# Side-chain changes in a minibinder against a Lentinula edodes BTB domain protein

A methionine marks the centre of this site on the target, a BTB domain-containing protein from Lentinula edodes. It lies on a strand that pairs with the first strand of an 88-residue minibinder, and two binder isoleucines rest against it. The work is computational: all structures and binding outcomes are computed predictions, and none is measured.

Target sequence: MSIAISRLAETKQIPYYRIAVLQSFDNVMFVVDKEDLEVATSGFPPATTPSNVGEVSPLPERSNVLNILFQYVGTQSHQPVLNQIEFALILKVAEAAEKYKVHKAIVAVQFQLR

Starting binder: PKVVISINVNLKVKAVDVVKSDGTTVEARAEQEGNNVTIYVDVDDPDDYAFVIEFDDDYVIVIFIKFNEDDDGDIVATPVTPDLPLEN

Folding the sequences together gives this model.
């Protein structure tokens, strides 16, 4: 279930408990749907992981890496043009994609780096 | 401090409203480039903040972030607390 995708015709609100806030090392808050993470990855907590409302999950990656990585999460998540991104950044994205097992990102980076 | 929120969505942002626990409204700015929405807010005091983002098709996302003041007086987001008591 993607935050970007709505199948409801009436009121279309994602419940707050479905949302994870992941904080980059440089303090950017990435908002993702927990079920989208569970579908697209296997290195993040499952959708039912309890958390207190308003708390964020800190990550060691910087926002430039996460901004690319999280574009592979959710519906129509294959958007970035990797061939216009500098090599050093692609390597960091590749490292994070393998670490968090972001399935679509792993494929995209392998294709770019071959 | 400037708080930056990033959301990857396939909908167009129509409005962003930020409110504190007492209902006080905080000015916010939203930018969207393709599916990437970025929200900028000045968070000047520790409080519970609600970020209400309205999109096309009456789609709404509500995000809660709790900010605390650290020992240096800086306003920081509160990290998750794993199951107590053994988290360090």
């Amino acid at each position: 279930m993607s935050i970007a995708i709505s199948r409801l015709a009436e009121t279309k609100q994602i419940p707050y408990y479905r949302i994870a806030v992941l904080q980059s090392f440089d303090n950017v808050m990435f908002v993702v749907d927990k079920e989208d993470l569970e579908v697209a990855t296997s290195g993040f907590p499952p959708a039912t992981t309890p958390s207190n409302v308003g708390e964020v999950s800190p990550l060691p990656e910087r926002s430039n890496v996460l901004n690319i990585l999280f574009q592979y999460v959710g519906t129509q998540s294959h958007q970035p043009v990797l061939n216009q991104i500098e090599f050093a950044l692609i390597l960091k994205v590749a490292e994070a994609a393998e670490k968090y097992k972001v399935h679509k990102a792993i494929v995209a980076v392998q294709f770019q780096l071959r | 401090p400037k708080v930056v929120i990033s959301i990857n969505v396939n909908l167009k942002v129509k409005a962003v409203d930020v409110v504190k626990s007492d209902g006080t409204t905080v000015e916010a700015r939203a930018e969207q480039e393709g599916n990437n929405v970025t929200i900028y807010v000045d968070v000047d005091d520790p409080d519970d903040y609600a970020f209400v983002i309205e999109f096309d098709d009456d789609y709404v996302i509500v995000i809660f972030i709790k900010f605390n003041e650290d020992d240096d007086g800086d306003i920081v987001a509160t990290p998750v607390t794993p199951d107590l008591p053994l988290e360090n």

At the start, binder Val4 and Ser6 form backbone hydrogen bonds with target Met29, and Ser6 also bonds to target Val31. The binder's sixth strand reaches target Lys12, Tyr16 and Gly54, while a late binder loop runs along target residues 55 to 58. Each round makes two changes to the best design so far and is compared with that design.

## Round 1: Ile63→Asn and Phe64→Asn

In the binder's sixth strand, Ile63 rests on target Val31, and Phe64 on target Tyr16 and Val53. The variant is far inferior by the score. It adopts a different pose, with Asn63 against target Met29 and Val56 and Asn64 lacking a stable partner. Small polar amides probably cover these hydrophobic surfaces poorly.

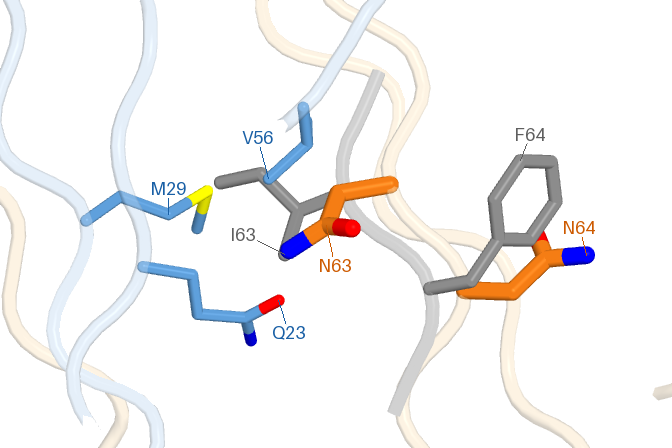
Ile63→Asn and Phe64→Asn near target Gln23, Met29 and Val56, with the old binder overlaid on the new pose (old side chains gray, new ones orange, target residues blue). Dashes in these pictures mark polar contacts in a single prediction; the description keeps to bonds found in a majority of the models.

## Round 2: Val3→Leu and Asn10→His

Binder Val3, in the first strand, grazes target Met29, and the loop residue Asn10 hydrogen-bonds to target Gln76. By the score, this pair is far inferior. No reliable pose emerges, so the cause is unclear, though the Gln76 bond may be lost.

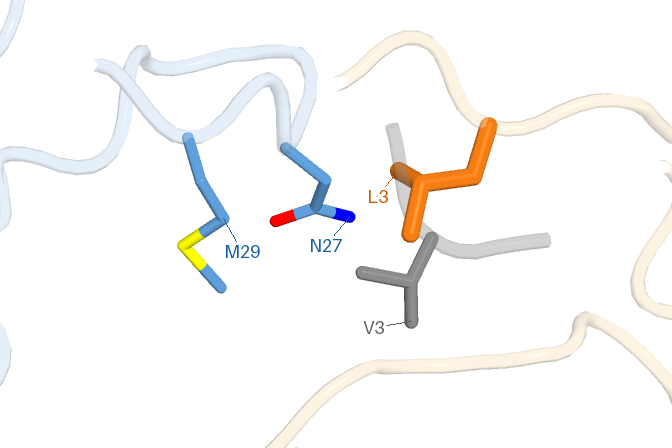
Val3→Leu beside target Asn27 and Met29.

## Round 3: Asn8→Ser and Ile63→Trp

Asn8, in the binder's first strand, lightly touches target Phe70 and Gln71, while binder Ile63 lies on target Val31. The result is far inferior by the score, and its pose is uncertain. Tryptophan may be too bulky for position 63, but the serine could also contribute.

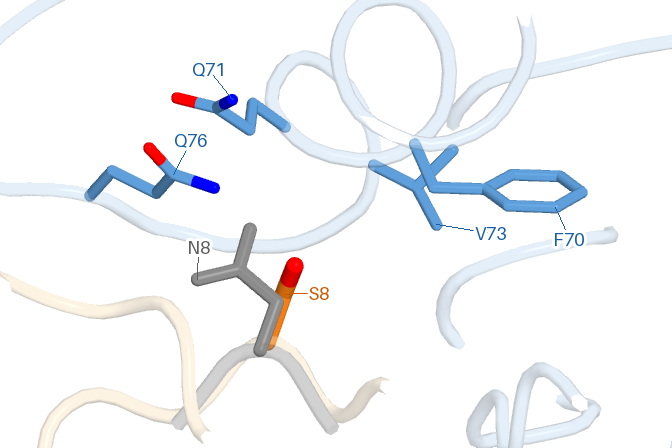
Asn8→Ser with target Phe70, Gln71, Val73 and Gln76.

## Round 4: Leu11→Phe and Lys66→Gln

The binder's loop residue Leu11 has no lasting target contact. Its sixth-strand Lys66 sits against target Gly54 and shares a backbone hydrogen bond with it. The score is essentially unchanged, and the starting design stays. Phe11 also finds no partner, and Gln66 keeps both interactions, suggesting that the lysine's charge is dispensable.

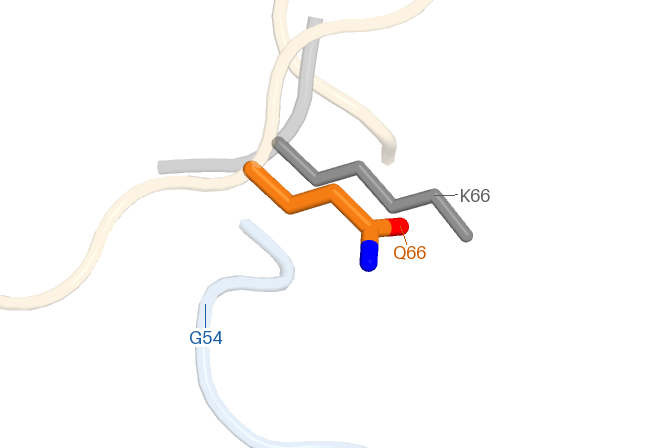
Lys66→Gln next to target Gly54.

## Round 5: Val9→Ile and Ile65→Val

Binder Val9, in a loop, makes no consistent contact, whereas sixth-strand Ile65 lies against target Met29. Together the changes prove far inferior by the score. Ile9 grazes target Ile14 and Val65 still reaches Met29, but the pose shifts: binder Phe64 loses target Tyr16, and binder Lys66 loses target Gly54. Either change could have unseated the sixth strand.

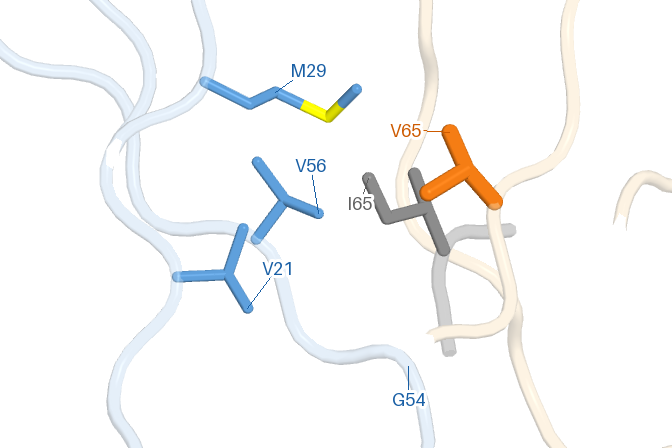
Ile65→Val among target Val21, Met29, Gly54 and Val56.

## Round 6: Asp58→Asn and Val80→Thr

Asp58, in the binder's sixth strand, brushes target Lys12. Binder Val80, in the late loop, rests on target Glu55 and bonds backbone to backbone with target Val56. This design is far inferior by the score.

Asn58 gains a backbone hydrogen bond with Lys12, and Thr80 adds a bond to the Val56 backbone. However, the pose shifts, making new contacts with target Leu8 and Met29 while giving up target Tyr16 and Gly54. The extra bonds apparently do not compensate.

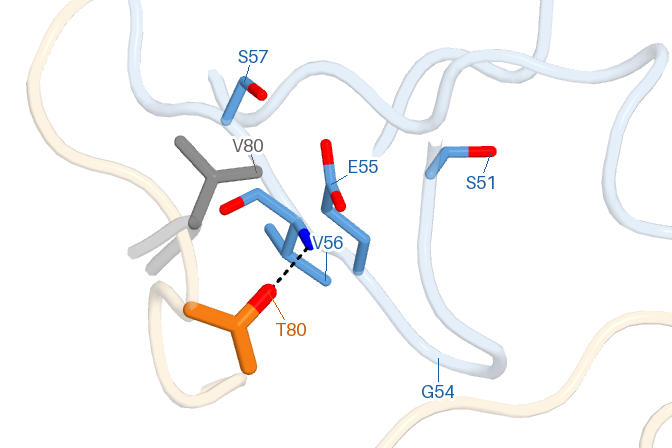
Val80→Thr with target Ser51, Glu55, Val56 and Ser57.

## Round 7: Ser6→Ile and Asn8→His

In the binder's first strand, Ser6 pairs with target Met29 and Val31 and touches target Phe30. Binder Asn8 only skims target Phe70 and Gln71. The variant is superior by the score and becomes the best design so far.

Ile6 keeps the pairing and covers target Val28 as well as Phe30, as suits a branched hydrophobic residue in a strand. His8 lies against target Asn67, Phe70 and Gln71, hydrogen-bonds to the side chain and backbone of Asn67, and bonds through its own backbone to target Gln76. A polar ring plausibly suits this partly aromatic, partly polar helix face, although the two contributions cannot be separated.

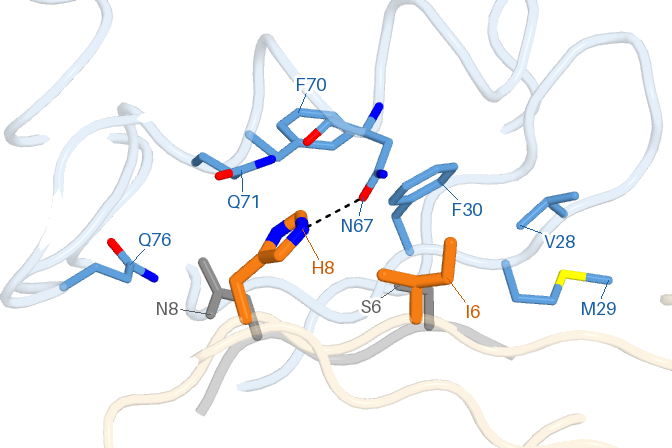
Ser6→Ile and Asn8→His with target Val28, Phe30, Asn67, Phe70, Gln71 and Gln76.

## Round 8: Val4→Ala and Ala77→Lys

Binder Val4 covers target Val28 and pairs with target Met29. Ala77, in the binder's seventh strand, contacts target Met29 and Val56. The changes leave the design far inferior by the score. No dependable pose is found. Alanine may leave Val28 exposed, and lysine may force a long, charged side chain into a tight nonpolar space.

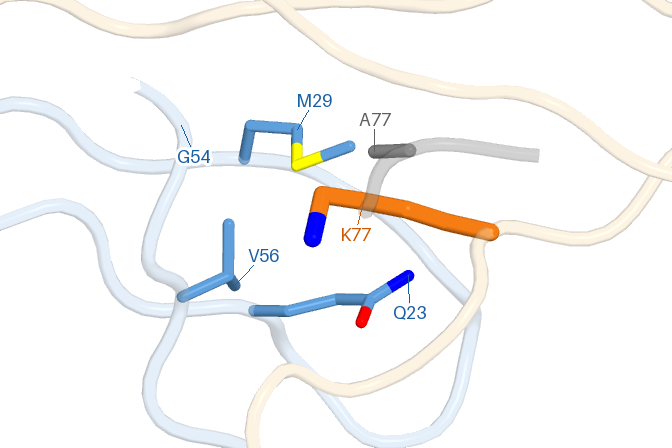
Ala77→Lys near target Gln23, Met29, Gly54 and Val56.

## Round 9: Ile6→Tyr and His8→Val

Binder Ile6 covers target Val28 and Phe30, and binder His8 bonds to target Asn67 and Gln76. By the score, the replacements are far inferior. Tyr6 keeps the strand contacts and bonds to Asn67, but Val8 makes only glancing contacts. The pose shifts, picking up target Leu8, Ile14 and Thr75 but losing Tyr16 and Gly54. Loss of the histidine's bonds is a plausible cause, as is the tyrosine's bulk.

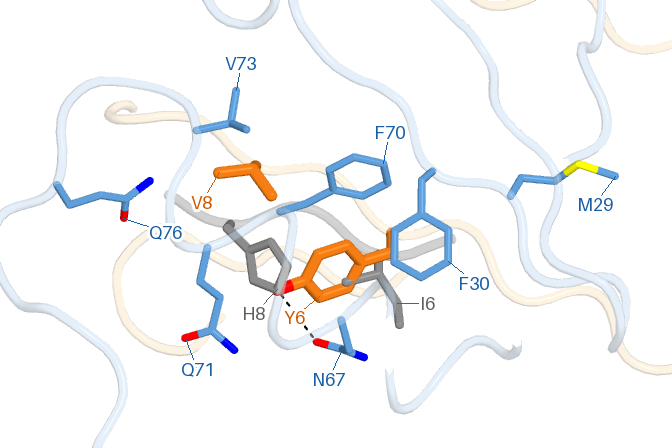
Ile6→Tyr and His8→Val with target Phe30, Asn67, Phe70, Gln71 and Gln76.

## Round 10: Gly23→Asn and Val80→Ala

The binder's loop residue Gly23 has no regular target partner, while its Val80 touches target Glu55 and pairs with target Val56. The score stays about level, so neither change is kept. Asn23 remains unengaged. In a shifted pose, Ala80 loses Glu55 but retains the Val56 bond, which may be the more important interaction.

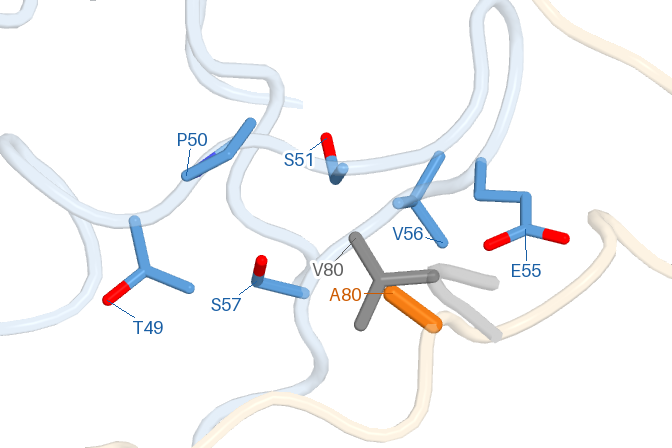
Val80→Ala near target Ser51, Glu55, Val56 and Ser57.

## Round 11: Phe64→Ile and Val80→Leu

Binder Phe64 lies on target Tyr16 and Val53, and binder Val80 on target Glu55. This variant is comparable by the score and is not retained. Ile64 keeps Val53 and trades Tyr16 for target Met1 and Gly54. Leu80 adds target Ser51 and Ser57, and binder Tyr59 gains target Gln13. Position 64 may therefore need hydrophobic bulk more than an aromatic ring.

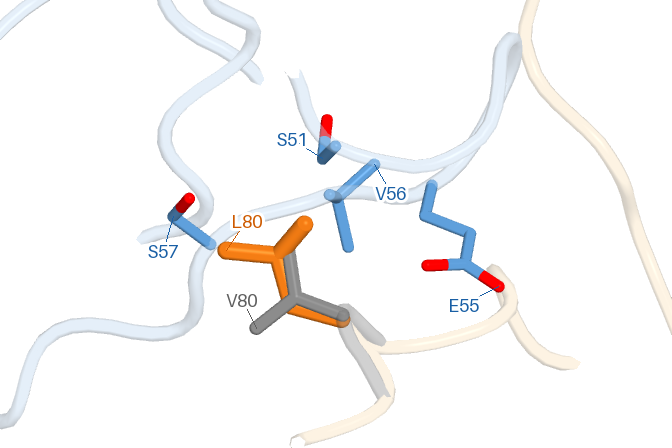
Val80→Leu with target Ser51, Glu55, Val56 and Ser57, the old binder overlaid on the new pose.

## Round 12: Val62→Leu and Pro79→Glu

Val62, in the binder's sixth strand, just reaches target Tyr16 and Ile19. The binder's loop residue Pro79 rests on target Pro58. The outcome is far inferior by the score, with no trustworthy pose. Glutamate may loosen a loop that proline holds in shape, or leucine may crowd the strand.

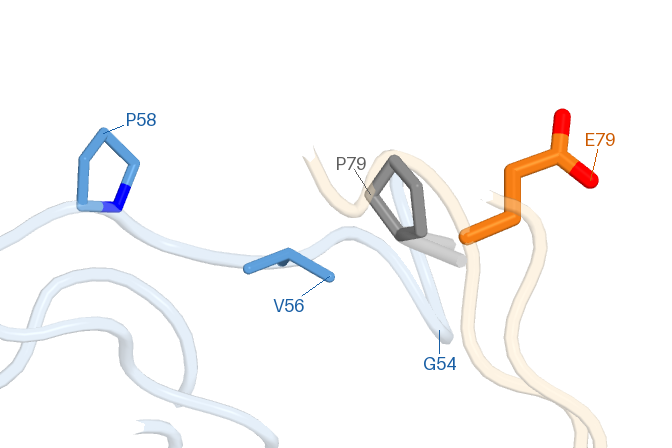
Pro79→Glu beside target Gly54, Val56 and Pro58.

## Round 13: Asn36→Met and Pro85→Trp

Asn36, in the binder's fourth strand, grazes target Asn67, and Pro85, in the binder's tail, has no persistent contact. By the score this design is superior, and both changes are carried forward.

Met36 still only grazes Asn67. Trp85 settles against target Leu22, Leu37, Phe44, Pro45, Ser57 and Leu59 and hydrogen-bonds to Ser57. Its large ring suits this hydrophobic pocket, and its ring nitrogen can donate a hydrogen bond. The contacts point to tryptophan as the likelier source of the gain, but it is not tested alone.

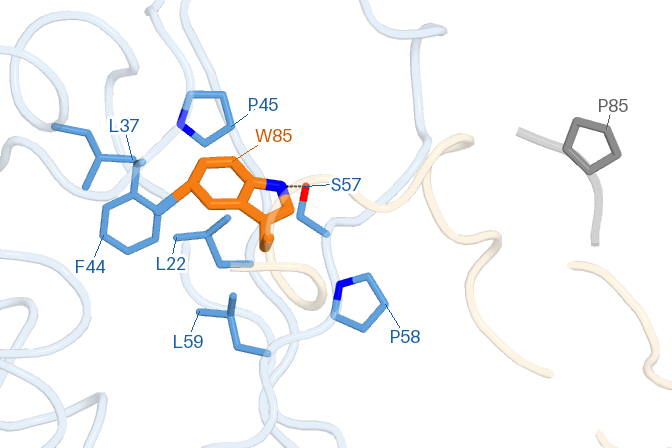
Pro85→Trp among target Leu22, Leu37, Phe44, Pro45, Ser57 and Leu59, the old binder overlaid on the new pose.

## Round 14: Phe64→Gln and Pro79→Ala

Binder Phe64 contacts target Tyr16 and Val53, and binder Pro79 contacts target Pro58. The variant comes out far inferior by the score. In a different pose, Gln64 has no stable partner and Ala79 only brushes target Gly54 and Val56. As in round 1, an amide seems a poor fit at position 64, though losing the proline may also matter.

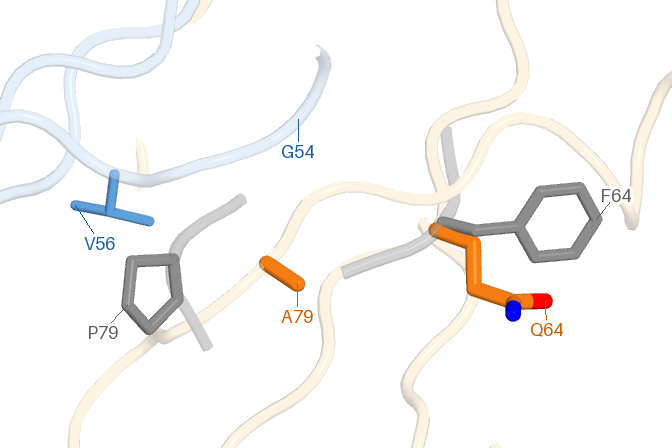
Pro79→Ala and Phe64→Gln with target Gly54 and Val56, the old binder overlaid on the new pose.

## Round 15: Val4→Leu and Leu84→Val

Binder Val4 rests on target Val28 and pairs with target Met29. Leu84, in the binder's tail, lightly touches target Pro45 and Thr49. This pair is inferior by the score. Leu4 preserves the valine's interactions, and Val84 loses only the faint Thr49 contact, so the contacts do little to explain the decline.

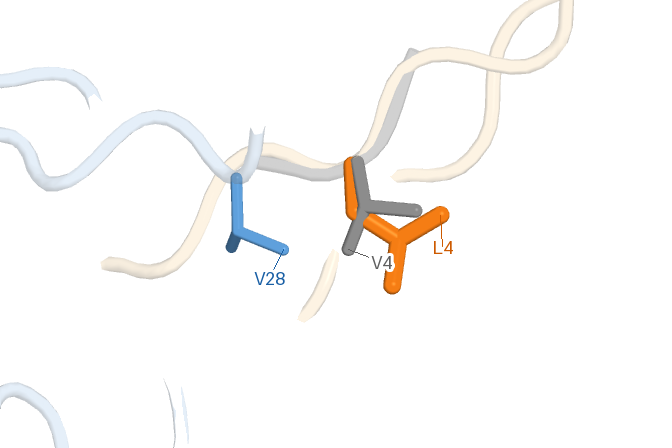
Val4→Leu beside target Val28.

## Round 16: Val9→Ser and Asp17→Glu

Binder Val9 now skims target Gln76, and Asp17, in the binder's second strand, has no firm contact. The score shows little difference, and the best design so far stands. Ser9 still skims Gln76, Glu17 touches target Met1, and binder Glu54 forms a salt bridge with target Arg7. Binder Trp85 loses its bond to target Ser57, which may offset these additions.

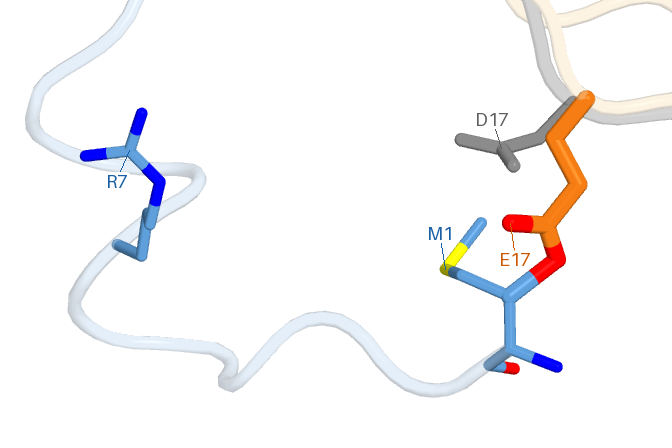
Asp17→Glu with target Met1 and Arg7.

## The final design

The best design overall comes from round 13 and carries Ser6→Ile, Asn8→His, Asn36→Met and Pro85→Trp. It is far superior to the start by the score, and its interface is predicted with confidence.

Final binder: PKVVIIIHVNLKVKAVDVVKSDGTTVEARAEQEGNMVTIYVDVDDPDDYAFVIEFDDDYVIVIFIKFNEDDDGDIVATPVTPDLWLEN

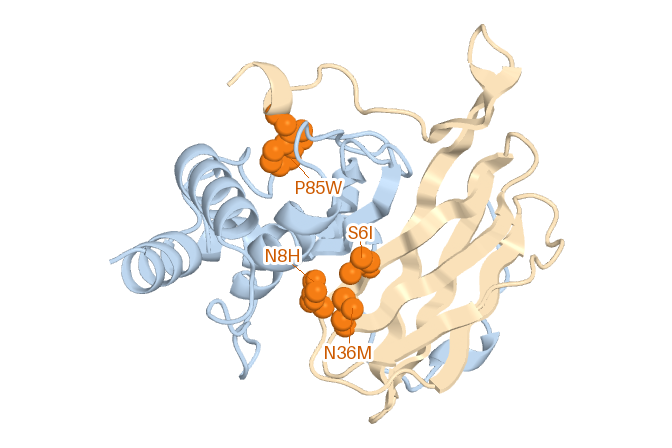
The final complex, with the target pale blue, the binder pale orange and side chains that differ from the start as orange spheres.

## What this target wants from a binder

The predictions favor a first strand paired with target Met29 and Val31, with branched hydrophobic side chains at binder positions 4 to 7. They favor histidine at binder position 8, facing target Asn67, Phe70 and Gln71, and tryptophan at 85, in the pocket around target Leu22, Leu37, Phe44 and Leu59.

In the sixth strand, the preferred designs keep isoleucines at 63 and 65, a hydrophobic residue at 64 against target Val53, and backbone bonds to target Lys12, Ile14 and Gly54. Further along the binder, they keep a small Ala77, Pro79 against target Pro58, and backbone bonds from positions 78 and 80 to target Val56. Glutamine is tolerated at binder position 66, as are alanine and leucine at 80.

Because every change is tested in a pair, the cautions are provisional. The predictions disfavor amides at binder positions 63 and 64, tryptophan at 63, lysine at 77, and replacing Val4, His8 or Pro79. They also disfavor new hydrogen bonds that come with a pose pulled away from target Tyr16 and Gly54.